Side-chain changes in a minibinder for a Sulfuricurvum thioredoxin family protein

The starting design is a 75-residue minibinder that sets three strands and a helix against its target, a thioredoxin family protein from Sulfuricurvum sp. All structures and binding outcomes here are computational estimates, and none has been measured.

Target sequence: MKKIILLALLTATLIGADITWQETFAHAQAKAKKESKPMLVIITTEQCRWCRKFEATTLSDDEIISKINTQFVPLHVTRDKSVYPKTLSAKMVPMSYFLDESGKVLYSMPGYWPVDDYQSILDDALRKAKK

Starting design: EKKEKRIFYLDRVFEYKGYIFDIEIRFSNEDDDPEYYIKGVEDKDSNSKFDFNFEELFKRLKEAFKEEIKELKKQ

Structure prediction before any mutation:
């Protein structure tokens, strides 16, 4: 009886709490223009364990997800594999770029950041996007 | 004798523009380029985040650790 309930709980892990990543830079920019929102471009590599930690912790926090989905147009790219403007240098990953709808860099921040710090980073980016 | 690929991780602190960065460096015993990961800032006034020149920070990190990495690859 309890075993059946535990199995059902394990299968319900991903209901409605993900960042809505756009598929390409062009799609992200078109949506950013349409909705008058800044873009958030996160650049990672496959070998980067701090990128995996960022994805599994900070970027999986419900308040972070909500702020990103409502106030930004989010895009995730992999350095040296994805197509995106090469002016977005990512010598160190993970890398967060905040762009206006024209693709101009408003703000950027390399590194892994826990939830509270990343909330402040998102707020700073929104302030720069306002003016 | 026989050299199998090994991956090394170094944890270092690095001061840049008045901030102390926590850095992890990943490299191998082969001729590939090291990777530098910023995992945080151990710092003083965390209320504001600055725009950094990341190309310059990266160049400074490479300069700071290139000789240490070279020596460790010999082991």
């Amino acid at each position: 009886m309890k075993k059946i309930i535990l199995l059902a709980l394990l299968t319900a892990t991903l209901i409605g709490a993900d960042i809505t990543w756009q598929e390409t830079f062009a799609h992200a920019q078109a949506k950013a223009k349409k909705e008058s929102k800044p873009m958030l471009v996160i650049i990672t590599t496959e070998q980067c364990r701090w990128c995996r930690k960022f994805e599994a912790t900070t970027l999986s926090d419900d308040e972070i997800i909500s702020k990103i989905n409502t106030q930004f147009v989010p895009l995730h790219v992999t350095r040296d594999k994805s197509v995106y403007p090469k002016t977005l240098s990512a010598k160190m990953v993970p890398m967060s770029y905040f762009l206006d709808e024209s693709g101009k860099v408003l703000y950027s921040m390399p590194g892994y950041w826990p939830v509270d710090d990343y909330q402040s980073i998102l707020d700073d980016a929104l302030r720069k996007a306002k003016k | 004798e026989k050299k199998e690929k090994r991956i090394f991780y170094l944890d270092r602190v690095f001061e840049y523009k008045g901030y102390i960065f926590d850095i992890e460096i990943r490299f191998s015993n082969e001729d590939d380029d090291p990777e530098y990961y910023i995992k945080g800032v151990e710092d003083k006034d965390s209320n504001s985040k600055f725009d950094f020149n990341f190309e310059e920070l990266f160049k400074r990190l490479k300069e700071a650790f290139k000789e240490e990495i070279k020596e460790l690859k010999k082991q």

The binder's third strand runs through the interface. Its I38 makes a backbone-to-backbone hydrogen bond with target Y112 and rests on target M92, P110 and G111, while its Y37 and K39 lie against target W50. From the second strand, binder E24 forms a salt bridge with target R49. The helix brings F54, L57 and F58 onto a patch formed by target K91, M92, M109 and P110. Each new design is made from, and compared with, the best one so far, which we call the template.

We begin with K39->F on the third strand, where the lysine leans on target W50. If this change were made, binding would be expected to be severely compromised. The phenylalanine still meets W50, but binder R26 loses its contact with target Q47. A rigid ring may fit this space less easily than a flexible chain, shifting the neighboring strand.

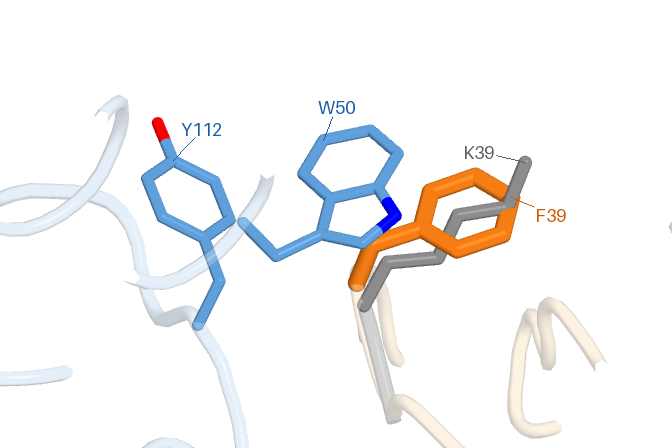
K39->F beside target W50 and Y112, with the old side chain in gray, the new one in orange and target residues in blue. Throughout, dashed lines are the polar contacts of just the one model drawn; the description keeps to bonds found in a majority of the models.

The next design combines K49->E and L57->F. Binder K49, in a loop, grazes target Y107 and D124, while L57, in the helix, sits against target M92. This variant is predicted to bind far less strongly. It has no reliable placement, so its contacts cannot be read. The glutamate might be repelled by D124, or the ring might crowd M92, but we cannot separate the two effects.

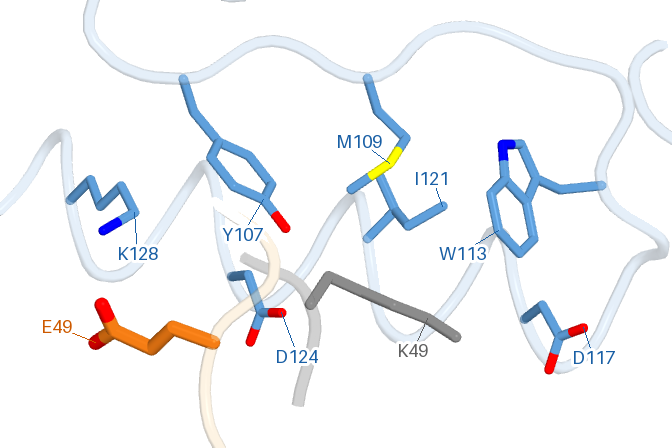
K49->E laid onto the template's pose, near target Y107, D124 and K128.

Now take Y9->N with E35->R. On the first strand, Y9 lies against target R49, and on the third, E35 forms a salt bridge with target R79. The predicted effect is strongly unfavorable for binding, and the position of the binder becomes uncertain. Facing one arginine with another is a plausible cost, as is removing the aromatic ring beside R49.

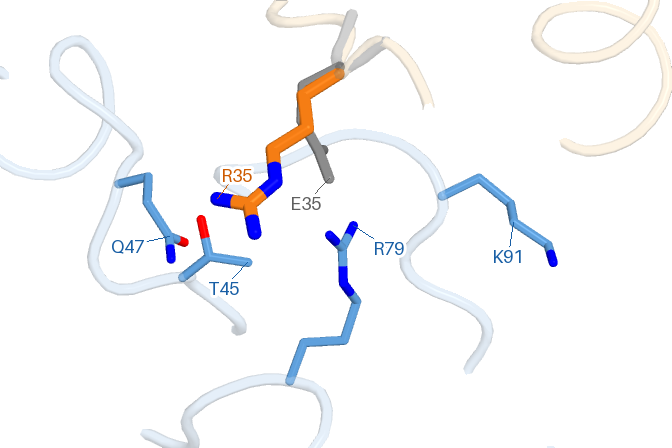
E35->R laid onto the template's pose, with target T45, Q47, R79 and K91.

Another pair is K39->L and F58->E. Binder K39 touches target W50, and F58 in the helix covers target K91 and M92. With both changes, predicted binding is greatly weakened. No dependable arrangement of the complex emerges. Burying a carboxylate against methionine is generally costly, which makes F58->E a suspect, although this design does not isolate it.

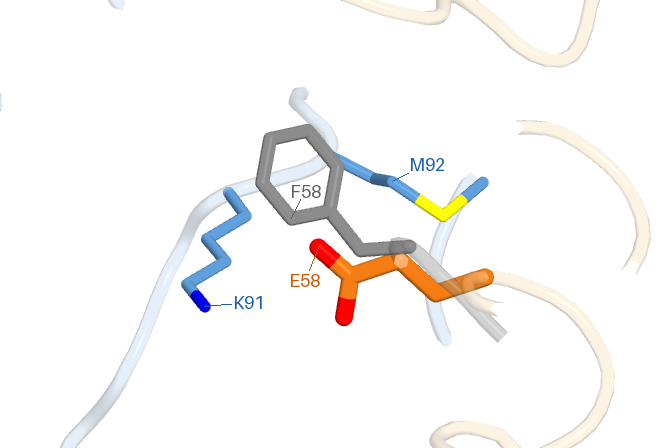
F58->E beside target K91 and M92.

The change Y36->W enlarges a third-strand residue that only brushes target M92 and V93. The variant is expected to bind less strongly. Yet W36 gains a backbone hydrogen bond with target V93, binder E35 touches and hydrogen bonds to target T45, and binder Y37 bonds to the backbone of target Q47. These gains do not explain the result, and they caution us against judging a design by added contacts alone.

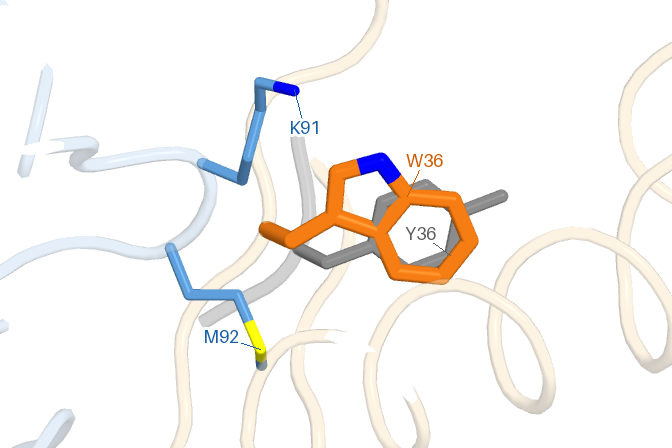
Y36->W beside target K91 and M92.

Together, E35->D and E55->D shorten two acidic side chains. Binder E35 pairs with target R79, while E55 in the helix hydrogen bonds to target S89 and rests on target K91. The computed effect on binding is strongly unfavorable. D35 keeps the salt bridge, whereas D55 hardly reaches S89. The charges are unchanged, so reach or geometry presumably matters at one or both positions.

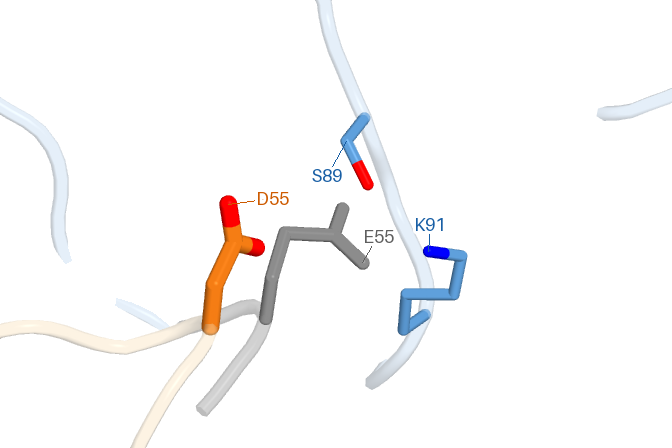
E55->D beside target S89 and K91.

With Y9->D, an acid replaces the ring that lies against target R49. Binding is predicted to be badly compromised by this change, and the binder can no longer be placed with confidence. Although aspartate could in principle pair with arginine, it may be too short here, and it lacks tyrosine's broad face. It is also a poor strand former.

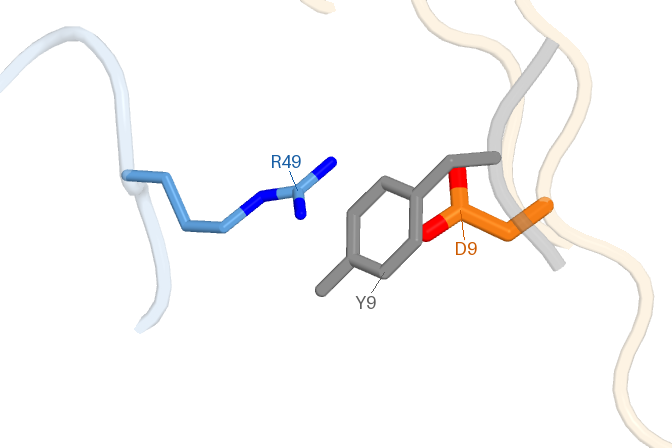
Y9->D beside target R49.

Next come F50->H and L61->I. Binder F50, in a loop, lightly touches target M109, and L61 in the helix does the same with target M92. This variant is predicted to bind much less strongly. Neither new residue keeps a steady contact with the target, though binder Y36 gains a backbone hydrogen bond to target V93. One or both of the original residues may help shape the binder's hydrophobic face despite touching the target so little.

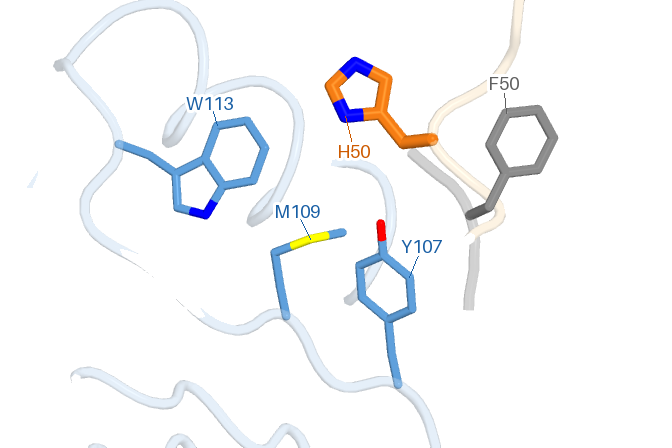
F50->H near target Y107, M109 and W113.

The change Y36->R returns to the tyrosine at the edge of target M92 and V93. Its expected effect is strongly unfavorable for binding, and no trustworthy pose is found. Since both tryptophan and arginine fall short, this position may prefer an uncharged ring of about tyrosine's size.

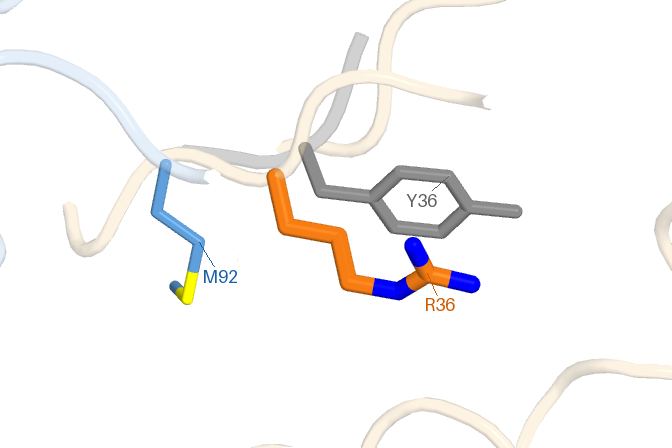
Y36->R beside target M92.

On the second strand, R26->E reverses the charge of a residue that rests on target Q47. If this change were made, binding would be expected to improve. E26 only skims Q47, and binder I38 gains contact with target W113. A likely reason is electrostatic: this side of the target carries R49 and R79, so an acid may be more welcome than another arginine, even without a direct salt bridge. This design becomes the template, and E26 is carried forward.

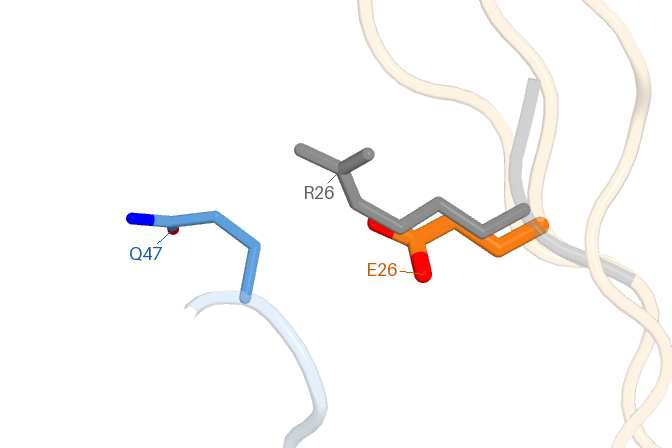
R26->E beside target Q47.

On that template we make Y37->L and E55->K. Binder Y37 lies across target C48, W50 and V93, and E55 hydrogen bonds to target S89. The variant is computed to bind far less strongly, and its placement is unresolved. Leucine may cover too little of the surface under the ring, and lysine brings a positive charge near target K91. Either could be responsible.

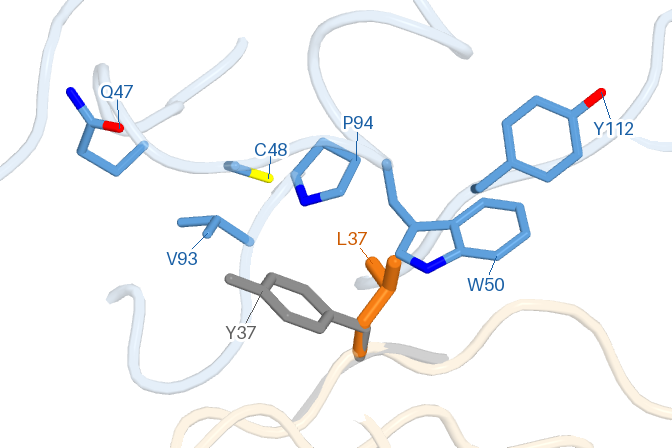
Y37->L laid onto the template's pose, near target C48, W50 and V93.

Consider I38->F. The isoleucine nestles among target M92, P110, G111 and W113 while its backbone bonds to target Y112. The modelled effect is strongly unfavorable for binding, with no convincing bound arrangement. Phenylalanine is probably too large for this space and may hold the strand too far away for the backbones to pair.

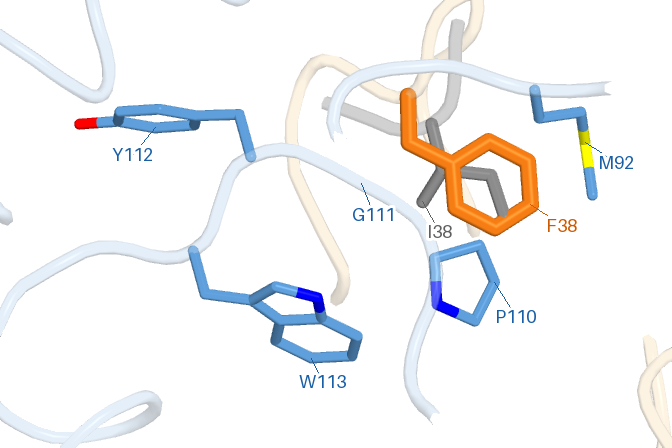
I38->F among target M92, P110, G111, Y112 and W113.

Now E55->D is made alone, shortening the side chain that hydrogen bonds to target S89. Predicted binding is essentially untouched. The aspartate keeps that bond, so either acid seems able to serve, and the template stays as it is. This casts suspicion on E35->D in the earlier double change, although that design also still had binder R26.

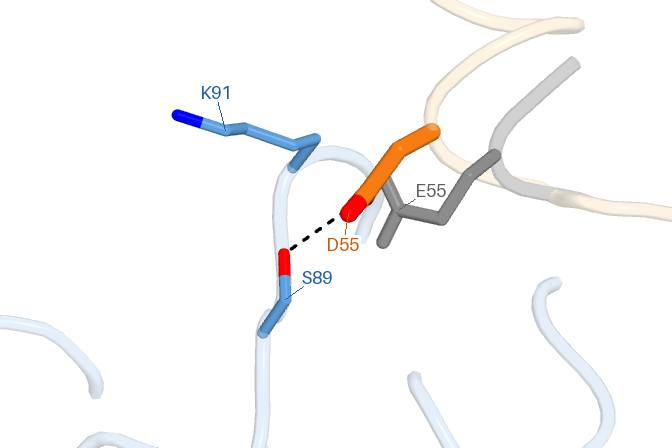
E55->D with target S89 and K91.

The following design joins K39->L to E55->D, altering residues that contact target W50 and S89, respectively. This variant is predicted to bind more strongly. L39 rests on W50 and D55 keeps the bond to S89, while binder F50 loses a contact with target W113. Because E55->D alone is about neutral on the same template, the leucine likely supplies the gain. It may offer the tryptophan a nonpolar partner without lysine's charge or phenylalanine's bulk. That also points to F58->E as the likelier problem in the earlier pair containing L39. The template now carries E26, L39 and D55.

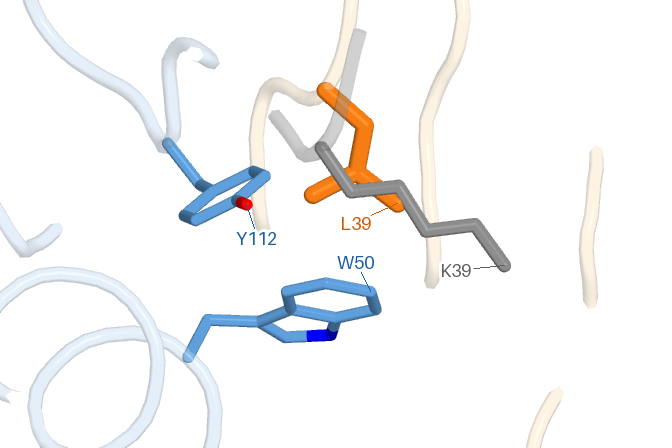
K39->L beside target W50 and Y112.

With D55->Q, a neutral amide replaces the acid that hydrogen bonds to target S89. The predicted effect is unfavorable for binding. Glutamine makes only a glancing contact with S89. Length alone is an unlikely cause, since glutamate is tolerated here. More likely, a carboxylate accepts the hydrogen bond better and suits the nearby target K91.

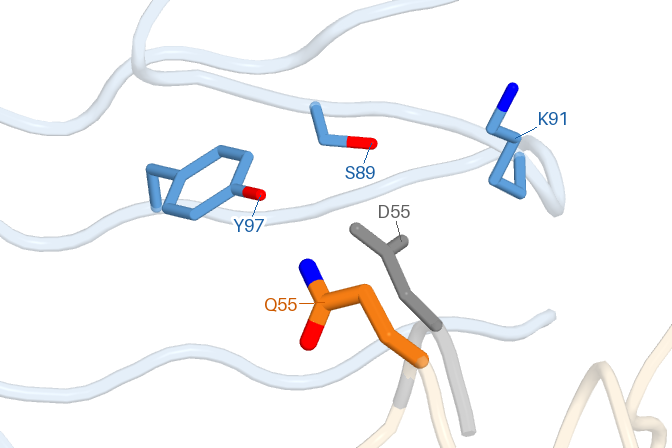
D55->Q near target S89, K91 and Y97.

Farther along the helix, L61->M alters a residue that just reaches target M92. If this change were made, binding would be expected to stay much the same. The methionine settles more fully against M92, but the cost of ordering a flexible side chain may offset that contact. The template keeps L61.

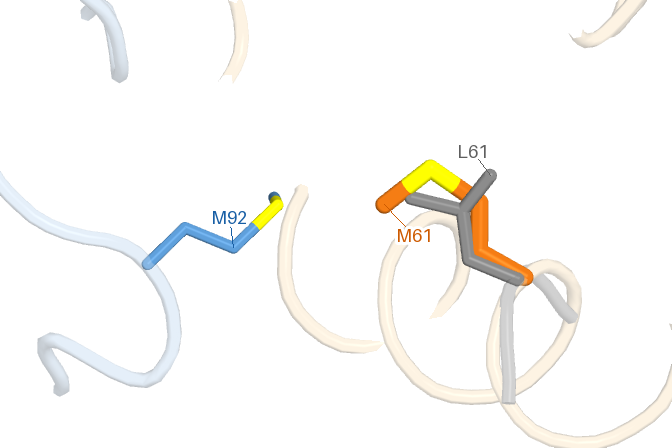
L61->M beside target M92.

The changes E24->A and Y37->F both remove polar groups. Binder E24 forms a salt bridge with target R49 and both touches and hydrogen bonds to target W50, which binder Y37 also lies against. The variant is predicted to bind less strongly. A24 still touches W50 but makes neither polar interaction, and F37 contacts target C48 and W50. Binder E26 now lies against R49 and takes up a salt bridge with it. That substitute may not repay the loss of E24, though the missing tyrosine hydroxyl could also matter.

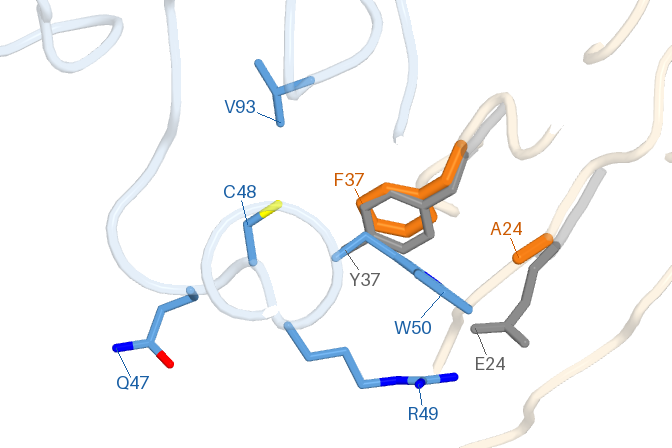
Y37->F and E24->A near target C48, R49, W50 and V93.

The change I38->V trims the residue that sits against target M92, P110 and W113 and pairs with the backbone of target Y112. Its computed effect is roughly neutral for binding. Valine preserves all these contacts, suggesting that a compact, beta-branched side chain fits where phenylalanine does not. The template keeps I38.

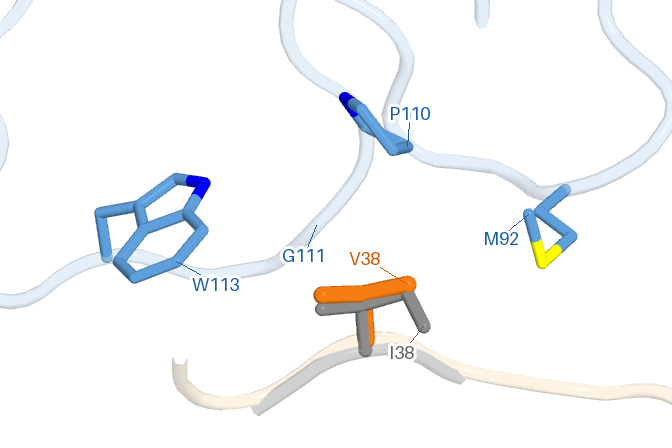
I38->V among target M92, P110, G111 and W113.

The best design overall carries R26->E, K39->L and E55->D. Its interface is modelled with confidence, and it is predicted to bind far better than the starting design.

Final design: EKKEKRIFYLDRVFEYKGYIFDIEIEFSNEDDDPEYYILGVEDKDSNSKFDFNFDELFKRLKEAFKEEIKELKKQ

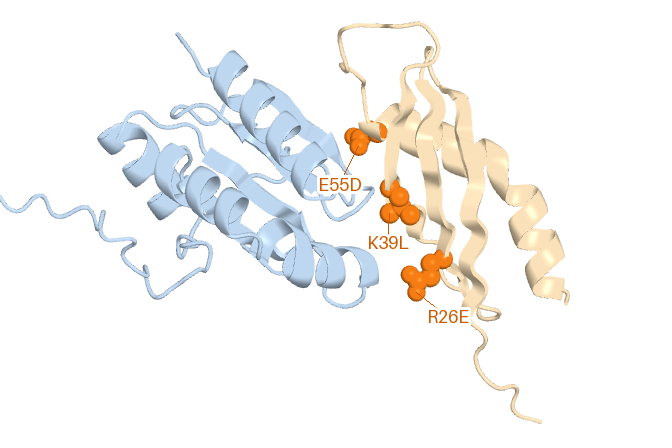
The whole final complex, with the target in pale blue, the binder in pale orange and the side chains that differ from the start as orange spheres.

For this target, the predictions favor a strand that pairs with the backbone of target Y112 and presents isoleucine or valine at binder position 38, with binder V41 against target W113. Around target R49 and W50, they favor leucine at binder position 39 and keeping binder Y9, E24 and Y37, although the last two are only tested alongside other changes. Binder Y36, F50, F54, L57 and F58 provide a largely nonpolar cover for target M92, M109 and P110. Acids suit the edges of the binder's interface: glutamate at 26, the original glutamate at 35, and either acid at 55 to meet target S89.

The predictions argue against phenylalanine at binder positions 38 and 39, tryptophan or arginine at 36, aspartate at 9 and glutamine at 55. Less directly, the paired changes discourage putting charge into the nonpolar cover or adding positive residues near target R79 and K91.